Student: The target is a winged helix-turn-helix transcriptional regulator from a Caulobacteraceae bacterium, and the binder is a nanobody. Residues are numbered sequentially along each chain shown.
Target sequence: MTIEIDAVLEALAEPTRREIFERIVARPRRVGELAVELPITRSAVSHHVRVLRDAGLVEDFDGAVQAIVDTLPTVRTYFDRLWLEAALGDTWLAQRRTETRDFGL
Starting nanobody: QVQLVESGGGLVQAGGSLRLSCAASRSVDNIKVMGWYRQAPGKQRELVADIYSGGDTNYADSVKGRFTIARDNAKNTAYLQMNSLKPEDTAVYYCNALLKSDSVYLLWGQGTQVTVSS

Predicted structure:
């Protein structure tokens, strides 16, 4: 399985699309249901769902839209590795954290 | 397009050793991180070991001193030497790679079963 992180980050950068995704994560949703709940047109909801689908965040199942099981854990892995590089690597952030931790004389 | 090809799993007695391999299915220039995660039945997938292109490594506390990760950047291959295996090391081991090219990609292998019998 391959996840494109740039596509995921771009898809979730737009606040309305992110809200739609969060509602789908909570439970599978039909486009019509989301259109009743949100102050945007059904056409706009369908567009946002298409962008989420193209980024690999959601899929169609049984007439609803559901989150793809492995995508969020994979995105979490990306951020976990970024954090590990900052904590263990030879980065400015790692050096700054060492200096601040040692400050409490 | 790029897939991770895993090998080296199997059944081994406690105290034994295994060596896992993970190779990119074709040549790629920009694998920043390679490593293994493992998942036992009913548990979440957890980090085992990572190795960065610069040579820095990270190990889970439960495997430090027993497992060693290495990589051959020219072959786009990582190796996990697993020594002093314990029954609690039993899991499916998933290779993972971070590829940075026209975008950032995370790749998962299909997993290899490691079973440590007592």
């Amino acid at each position: 399985m391959t996840i494109e992180i740039d596509a995921v980050l771009e898809a979730l950068a737009e606040p309305t699309r992110r809200e739609i995704f969060e509602r789908i994560v909570a439970r599978p949703r039909r486009v019509g249901e989301l259109a009743v709940e949100l102050p945007i047109t059904r056409s706009a909801v369908s567009h946002h769902v298409r962008v989420l689908r193209d980024a690999g965040l959601v899929e169609d199942f049984d007439g609803a839209v559901q989150a793809i099981v492995d995508t969020l854990p994979t995105v979490r892995t990306y951020f976990d590795r970024l954090w590990l590089e900052a904590a263990l690597g030879d980065t400015w952030l790692a050096q700054r954290r060492t200096e601040t931790r040692d400050f409490g004389l | 397009q790029v897939q991770l090809v895993e090998s080296g799993g199997g059944l081994v007695q406690a105290g034994g050793s295994l060596r896992l391999s993970c190779a990119a299915s074709r040549s790629v220039d920009n694998i920043k991180v390679m490593g293994w995660y493992r998942q036992a039945p009913g548990k979440q997938r957890e980090l085992v070991a990572d190795i960065y292109s610069g040579g820095d490594t990270n190990y889970a506390d439960s495997v430090k001193g027993r497992f060693t990760i290495a990589r051959d950047n020219a072959k786009n291959t990582a190796y996990l030497q697993m020594n002093s295996l314990k029954p609690e090391d039993t899991a499916v081991y998933y290779c993972n790679a971070l590829l940075k090219s026209d975008s950032v990609y995370l790749l998962w292998g299909q997993g290899t079963q490691v079973t440590v019998s007592s």
Every structure and every binding outcome we discuss is computed by a model; none is a laboratory measurement. The first design changes Asp50, in CDR2. What's the effect of aspartate 50 to glutamate on binding to the target?

Tutor: Negative, by prediction: the design ranks worse than the start, which stays the best design so far. Asp50 forms a salt bridge with the target's Arg81. Glutamate keeps the negative charge, but the model doesn't settle on a pose it trusts, so no new contacts can be read. Perhaps the longer side chain fits poorly here.

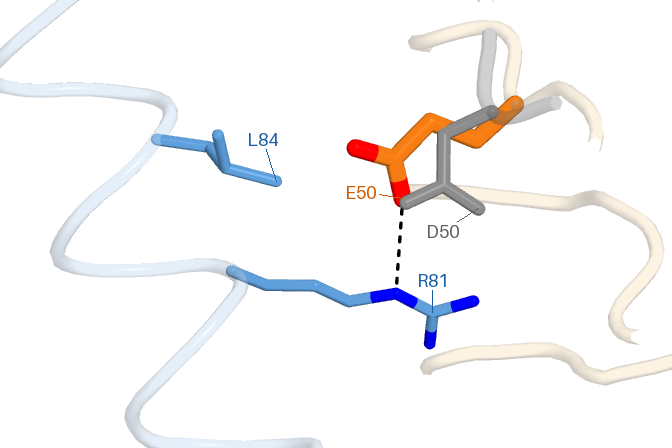
Aspartate 50 to glutamate beside the target's Arg81 and Leu84, with the old side chain in gray, the new one in orange and the target's residues in blue. In every panel, a dashed line is a polar contact in that particular model; some don't hold up in repeat predictions, and the text doesn't count them.

Student: Next is Ser103, in CDR3. Does serine 103 to tyrosine weaken binding?

Tutor: Yes, it is predicted to, and by a wide margin, so the start remains the reference. Ser103 hydrogen-bonds to the target's Glu4 and Asp6 and rests against both. With tyrosine, the model offers no reliable pose. Tyrosine can still hydrogen-bond, so the likelier problem is a bulky, rigid ring beside two acidic side chains.

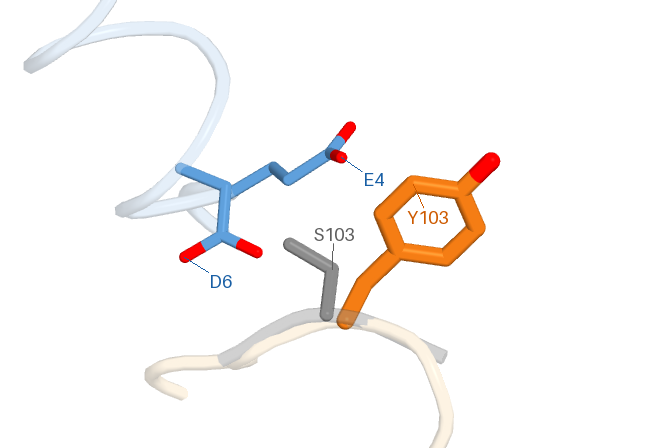
Serine 103 to tyrosine near the target's Glu4 and Asp6, with the variant laid onto the earlier design's pose.

Student: The same position again, then, with a greasy side chain. Could serine 103 to isoleucine cost the binder some of its grip on the target?

Tutor: Yes, the predicted grip loosens a great deal, and the start is kept. Serine's hydrogen bonds to the target's Glu4 and Asp6 are something isoleucine's side chain cannot make. The pose is again too uncertain to read, but a purely hydrophobic group facing two acids is probably a poor match.

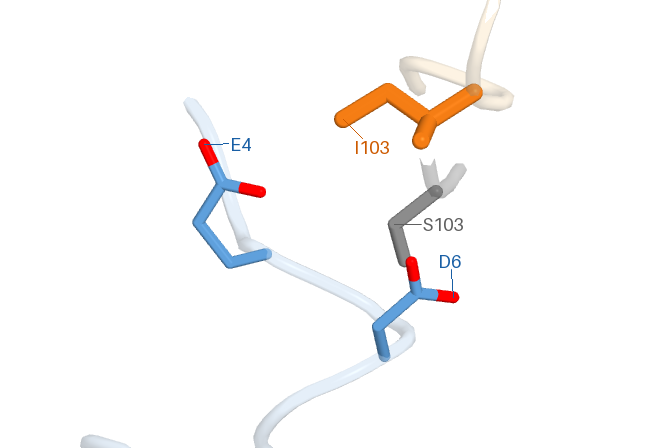
Serine 103 to isoleucine near the target's Glu4 and Asp6.

Student: Back to CDR2. Does aspartate 50 to threonine compromise recognition of the target?

Tutor: Yes, recognition is badly compromised in the prediction, and the start still leads. Threonine is polar but uncharged, so it cannot replace the salt bridge between Asp50 and the target's Arg81. The model finds no dependable pose for this design, and the missing negative charge is a reasonable suspect.

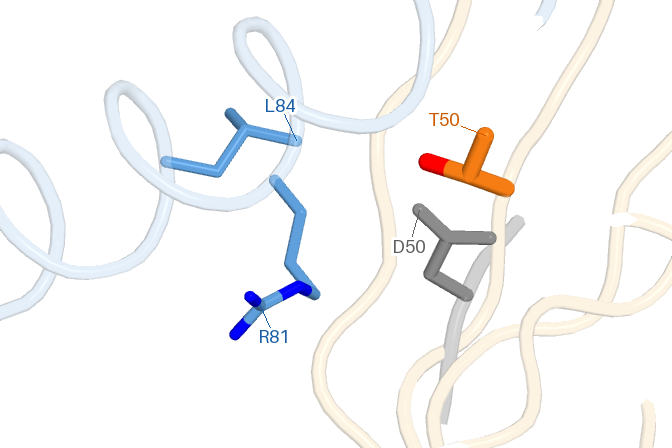
Aspartate 50 to threonine near the target's Arg81 and Leu84.

Student: Ala97 is a small CDR3 residue. What's the effect of alanine 97 to lysine on binding?

Tutor: Negative, the model predicts; the design is worse than the start, which is carried on. Ala97 makes only slight contact with the target's Arg81. Lysine brings a positive charge close to that arginine, and repulsion between the two may be the trouble. The predicted pose is too unsure to show where the lysine goes.

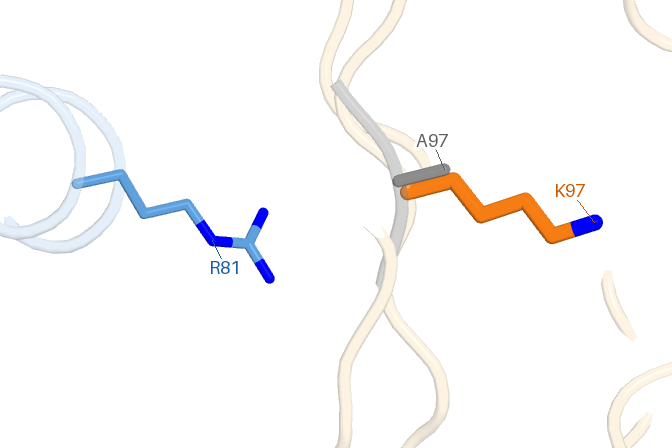
Alanine 97 to lysine near the target's Arg81.

Student: Leu107 is near the end of CDR3. Does leucine 107 to valine weaken binding?

Tutor: No, it is predicted to strengthen it, and this becomes the best design so far. The contact itself hardly changes: Leu107 lies against the target's Thr2, and so does Val107. Valine is the smaller hydrophobic residue and may simply fit better, but the contacts don't explain the gain.

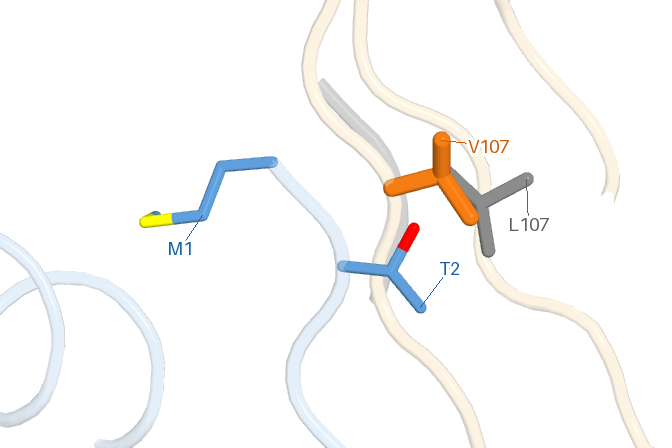
Leucine 107 to valine near the target's Met1 and Thr2.

Student: With Val107 in place, its neighbor Leu106 is changed. Could leucine 106 to phenylalanine cost the binder some of its grip?

Tutor: Yes, the grip is expected to loosen severely, so the Val107 design stays the best. Leu106 nestles against the target's Ile5, Thr74, Thr77 and Tyr78, while its backbone hydrogen-bonds with the backbone of Ile3. Phenylalanine is also hydrophobic, so its larger, flat ring may be what this site won't take. No trustworthy pose emerges to confirm that.

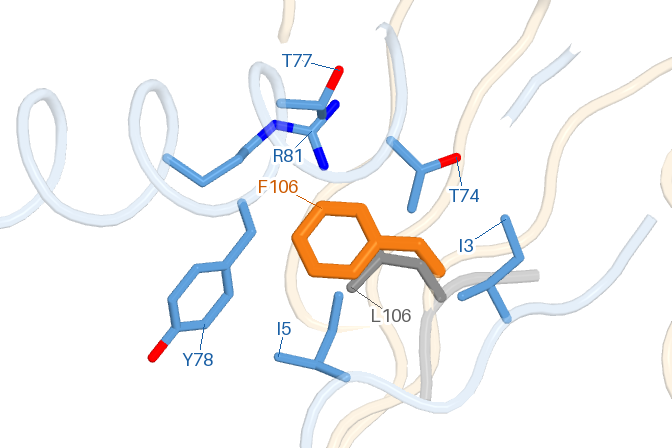
Leucine 106 to phenylalanine near the target's Ile3, Ile5, Thr74, Thr77, Tyr78 and Arg81.

Student: Leu98 is also in CDR3. Does leucine 98 to phenylalanine compromise recognition of the target?

Tutor: Yes, predicted recognition is worse, and the Val107 design is kept. Leu98 touches the target's Tyr78; Phe98 touches both Tyr78 and Arg81. Elsewhere, though, the binder's Asn96 no longer rests against Arg81, and its Trp108 leaves the target's Met1. The larger ring may gain its own contact at its neighbors' expense.

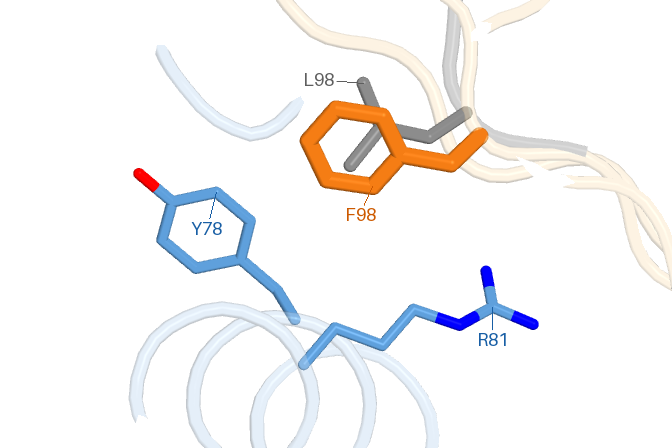
Leucine 98 to phenylalanine near the target's Tyr78 and Arg81.

Student: Asn96 itself comes next, also in CDR3. What's the effect of asparagine 96 to tryptophan on binding?

Tutor: Negative, and strongly so in the prediction; the best design so far is unchanged. Asn96 hydrogen-bonds to the target's Arg81 and lies against it. Tryptophan is far bulkier and less suited to hydrogen bonding, either of which could hurt. The model has no firm pose for it.

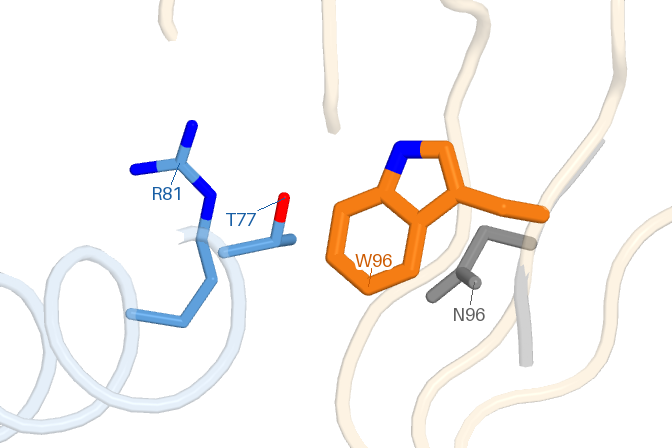
Asparagine 96 to tryptophan near the target's Thr77 and Arg81.

Student: Position 103 returns, still a serine in the best design. Does serine 103 to arginine weaken binding?

Tutor: No, the model predicts stronger binding, and this design takes the lead. Serine's hydrogen bonds to the target's Glu4 and Asp6 give way to salt bridges from Arg103 to Glu4 and Glu10, and the new side chain still lies along Glu4 and Asp6. The backbone of the binder's Val104 also gains a hydrogen bond to Asp6, while Asn96 loses its packing against Arg81 but keeps its hydrogen bond. A positive charge among three acids is the likely benefit.

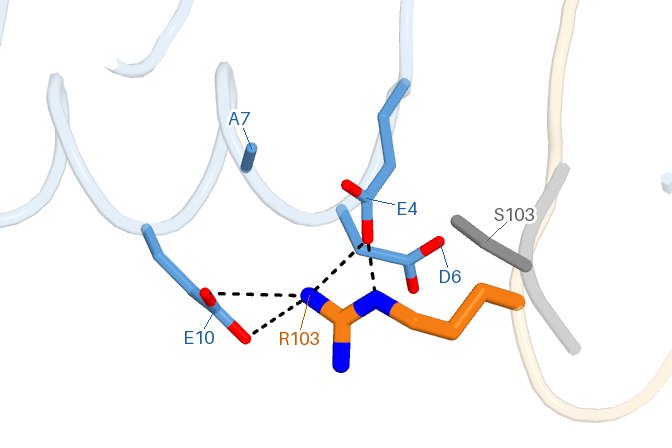
Serine 103 to arginine near the target's Glu4, Asp6, Ala7 and Glu10.

Student: Would a second arginine close by help too? Could tyrosine 105 to arginine, in CDR3, cost the binder some of its grip?

Tutor: Yes, the predicted grip loosens, and the Arg103 design stays ahead. Tyr105 sits against the target's Thr2 and Glu4, and Arg105 touches the same pair. But Arg103 loses its packing against Glu4, so the two positive side chains may be getting in each other's way.

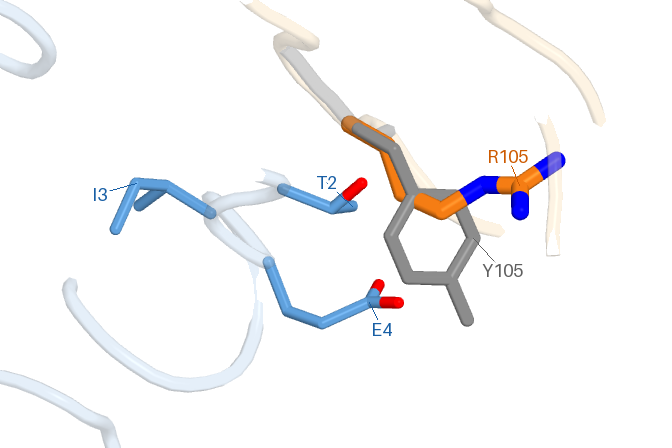
Tyrosine 105 to arginine near the target's Thr2, Ile3 and Glu4.

Student: Now CDR2 again. Does asparagine 58 to tyrosine compromise recognition of the target?

Tutor: No, recognition improves in the prediction, and this is the new best design so far. Asn58 touches the target's Leu84; Tyr58 reaches both Leu84 and Leu88. A large aromatic side chain probably suits these two leucines better than a small polar one does.

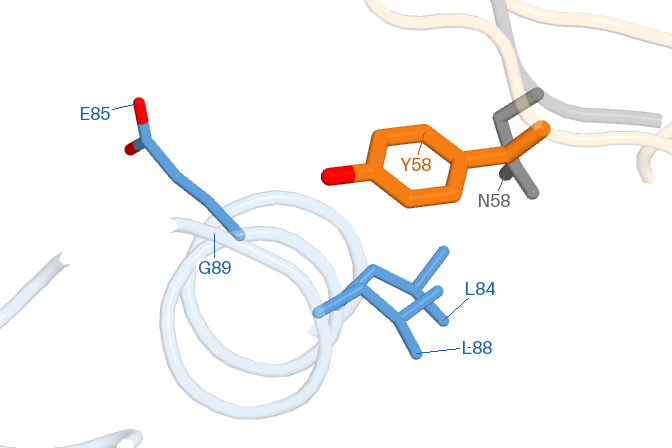
Asparagine 58 to tyrosine near the target's Leu84, Glu85, Leu88 and Gly89.

Student: Leu98 is changed once more, this time to a polar residue. What's the effect of leucine 98 to glutamine on binding?

Tutor: Positive, as modelled, and the mutation is carried forward. Position 98 gives up its contact with the target's Tyr78 and gains a hydrogen bond to Arg81. The binder's Tyr52 also picks up a hydrogen bond to the target's Glu85. A polar side chain seems a better partner for the charged arginine than leucine was.

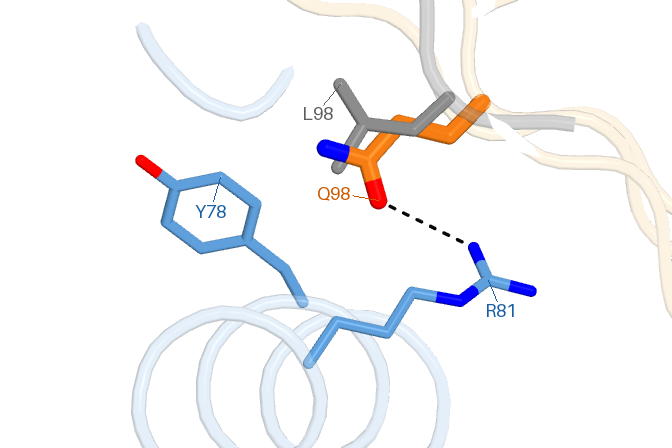
Leucine 98 to glutamine near the target's Tyr78 and Arg81.

Student: Asp50 is still there, bridging to Arg81. Does aspartate 50 to histidine weaken binding?

Tutor: Yes, by a large predicted margin, and the Gln98 design remains the best. Histidine is neutral or positively charged, never negative, so the salt bridge to the target's Arg81 cannot survive. That is the probable cause, although the model gives no pose firm enough to inspect.

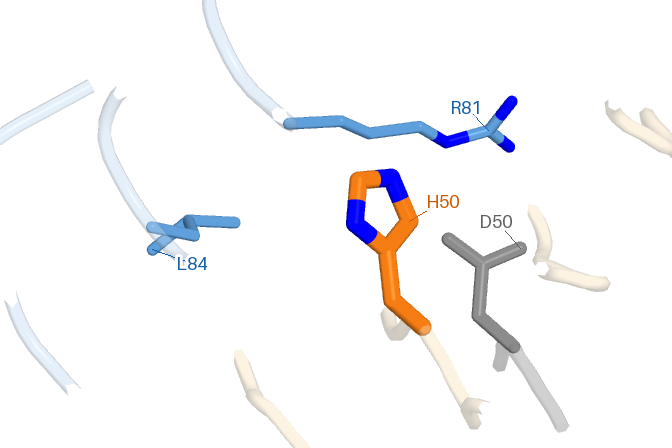
Aspartate 50 to histidine near the target's Arg81 and Leu84.

Student: In CDR1, Lys32 hasn't been touched yet. Could lysine 32 to glutamate cost the binder some of its grip?

Tutor: Yes, the grip is predicted to suffer heavily, and the Gln98 design is kept. Lys32 forms a salt bridge with the target's Glu85. Glutamate reverses the charge, so attraction probably becomes repulsion. The pose is too doubtful to say more.

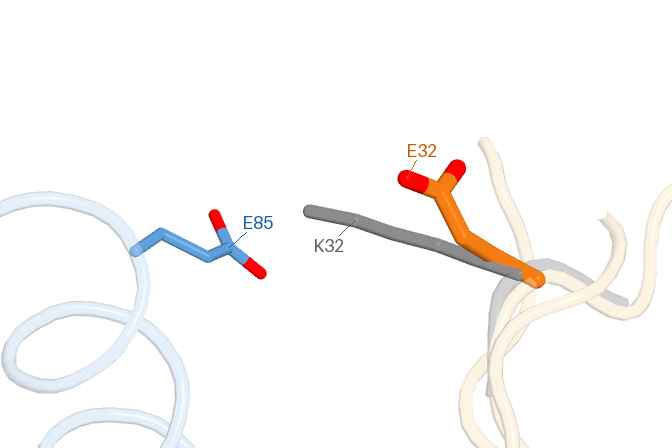
Lysine 32 to glutamate near the target's Glu85, with the variant laid onto the earlier design's pose.

Student: And an uncharged residue there? Does lysine 32 to tyrosine compromise recognition of the target?

Tutor: Yes, predicted recognition declines, so lysine stays. Here the pose is readable: Tyr32 hydrogen-bonds to the target's Glu85 and lies against it. What is missing is the salt bridge, and the new contacts apparently don't make up for that lost charge pairing.

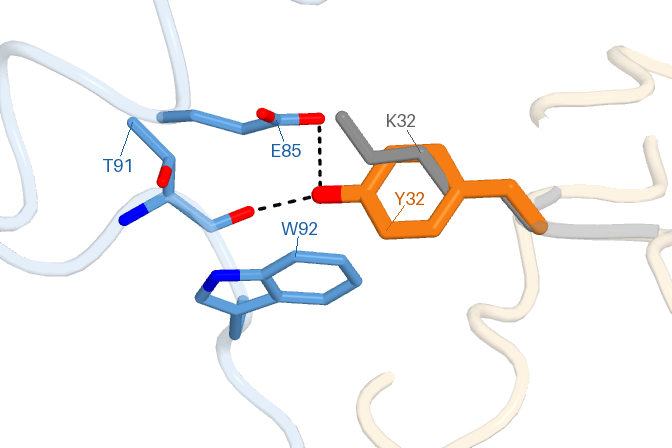
Lysine 32 to tyrosine near the target's Glu85, Thr91 and Trp92, with the old binder laid onto the new pose.

Student: Back to CDR3. What's the effect of asparagine 96 to glycine on binding?

Tutor: Negative, with a large predicted loss, and the Gln98 design still leads. In that design Asn96 hydrogen-bonds to the target's Arg81. Glycine has no side chain to do so, which likely matters, though its added backbone flexibility could contribute. No pose is reliable enough to separate the two.

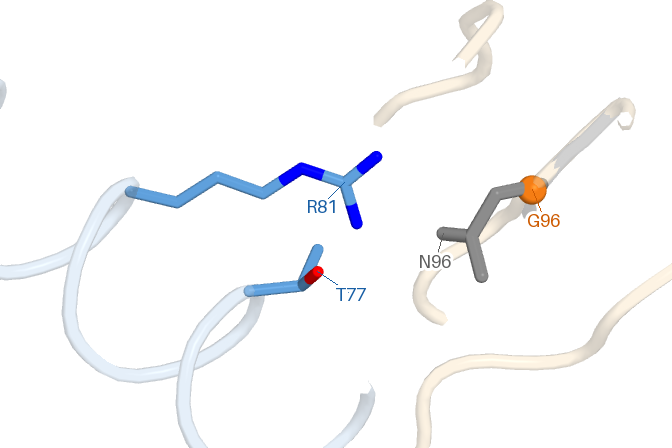
Asparagine 96 to glycine near the target's Thr77 and Arg81, with the variant laid onto the earlier design's pose.

Student: Tyr105 gets another ring in its place. Does tyrosine 105 to histidine weaken binding?

Tutor: Yes, the prediction puts it behind the best design so far, which is unchanged. Histidine touches the same target residues as tyrosine, Thr2 and Glu4, so the contacts don't account for the drop. Its smaller, more polar ring may simply cover less surface.

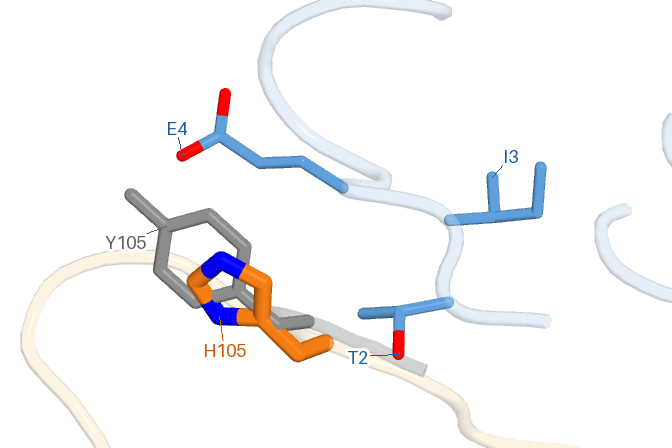
Tyrosine 105 to histidine near the target's Thr2, Ile3 and Glu4.

Student: Leu106 also gets a second mutation. Could leucine 106 to tyrosine cost the binder some of its grip?

Tutor: Yes, the modelled grip loosens greatly, and the mutation is dropped. Tyr106 keeps every contact Leu106 had, and some framework residues even gain contacts with the target. Yet the binder's Gln98 loses its hydrogen bond to Arg81, and Val104 pulls away from Tyr78. The larger side chain may be disturbing its surroundings.

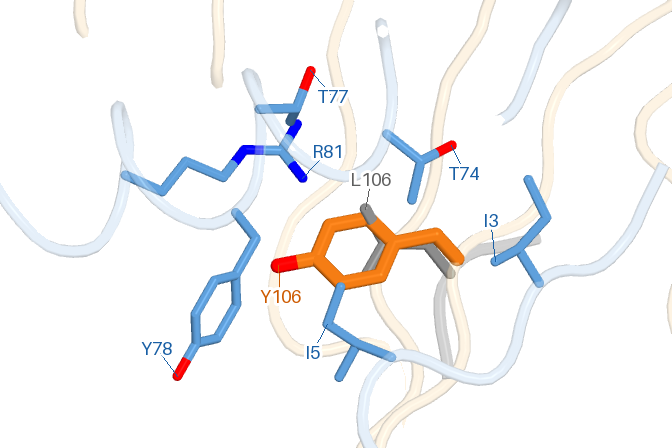
Leucine 106 to tyrosine near the target's Ile3, Ile5, Thr74, Thr77, Tyr78 and Arg81.

Student: So which design ends up best?

Tutor: The one carrying valine 107, arginine 103, tyrosine 58 and glutamine 98. It is predicted to bind far better than the start, with a confident interface.
Final nanobody: QVQLVESGGGLVQAGGSLRLSCAASRSVDNIKVMGWYRQAPGKQRELVADIYSGGDTYYADSVKGRFTIARDNAKNTAYLQMNSLKPEDTAVYYCNAQLKSDRVYLVWGQGTQVTVSS

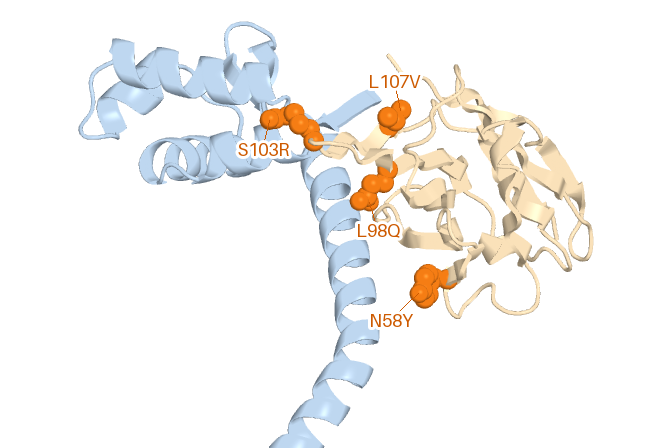
The whole final complex, with the target in pale blue, the binder in pale orange and the side chains that differ from the start as orange spheres.

Student: What does this target want from a binder?

Tutor: The predictions favor matching its charges. The target's Arg81 is the hub: keep aspartate at binder position 50, where glutamate, threonine and histidine all fare worse, and asparagine at 96, where both tryptophan and glycine fail badly. Glutamine suits 98 better than leucine or phenylalanine, and a lysine at 97 is best avoided. Against the target's acids, position 32 favors lysine for Glu85, and 103 favors arginine for Glu4 and Glu10, not tyrosine or isoleucine.

The hydrophobic spots are just as particular. Position 58 favors tyrosine over asparagine, against Leu84 and Leu88. Position 106 favors leucine; phenylalanine and tyrosine both cost a lot. Valine is preferred to leucine at 107, and tyrosine to arginine or histidine at 105, though the contacts leave both preferences largely unexplained. Val104 and Trp108 also make backbone hydrogen bonds to the target's first strand, but no mutation tests them. Above all, avoid reversing a charge that is already paired, and don't count on a side chain being favored by the predictions just because it is bigger or keeps its contacts.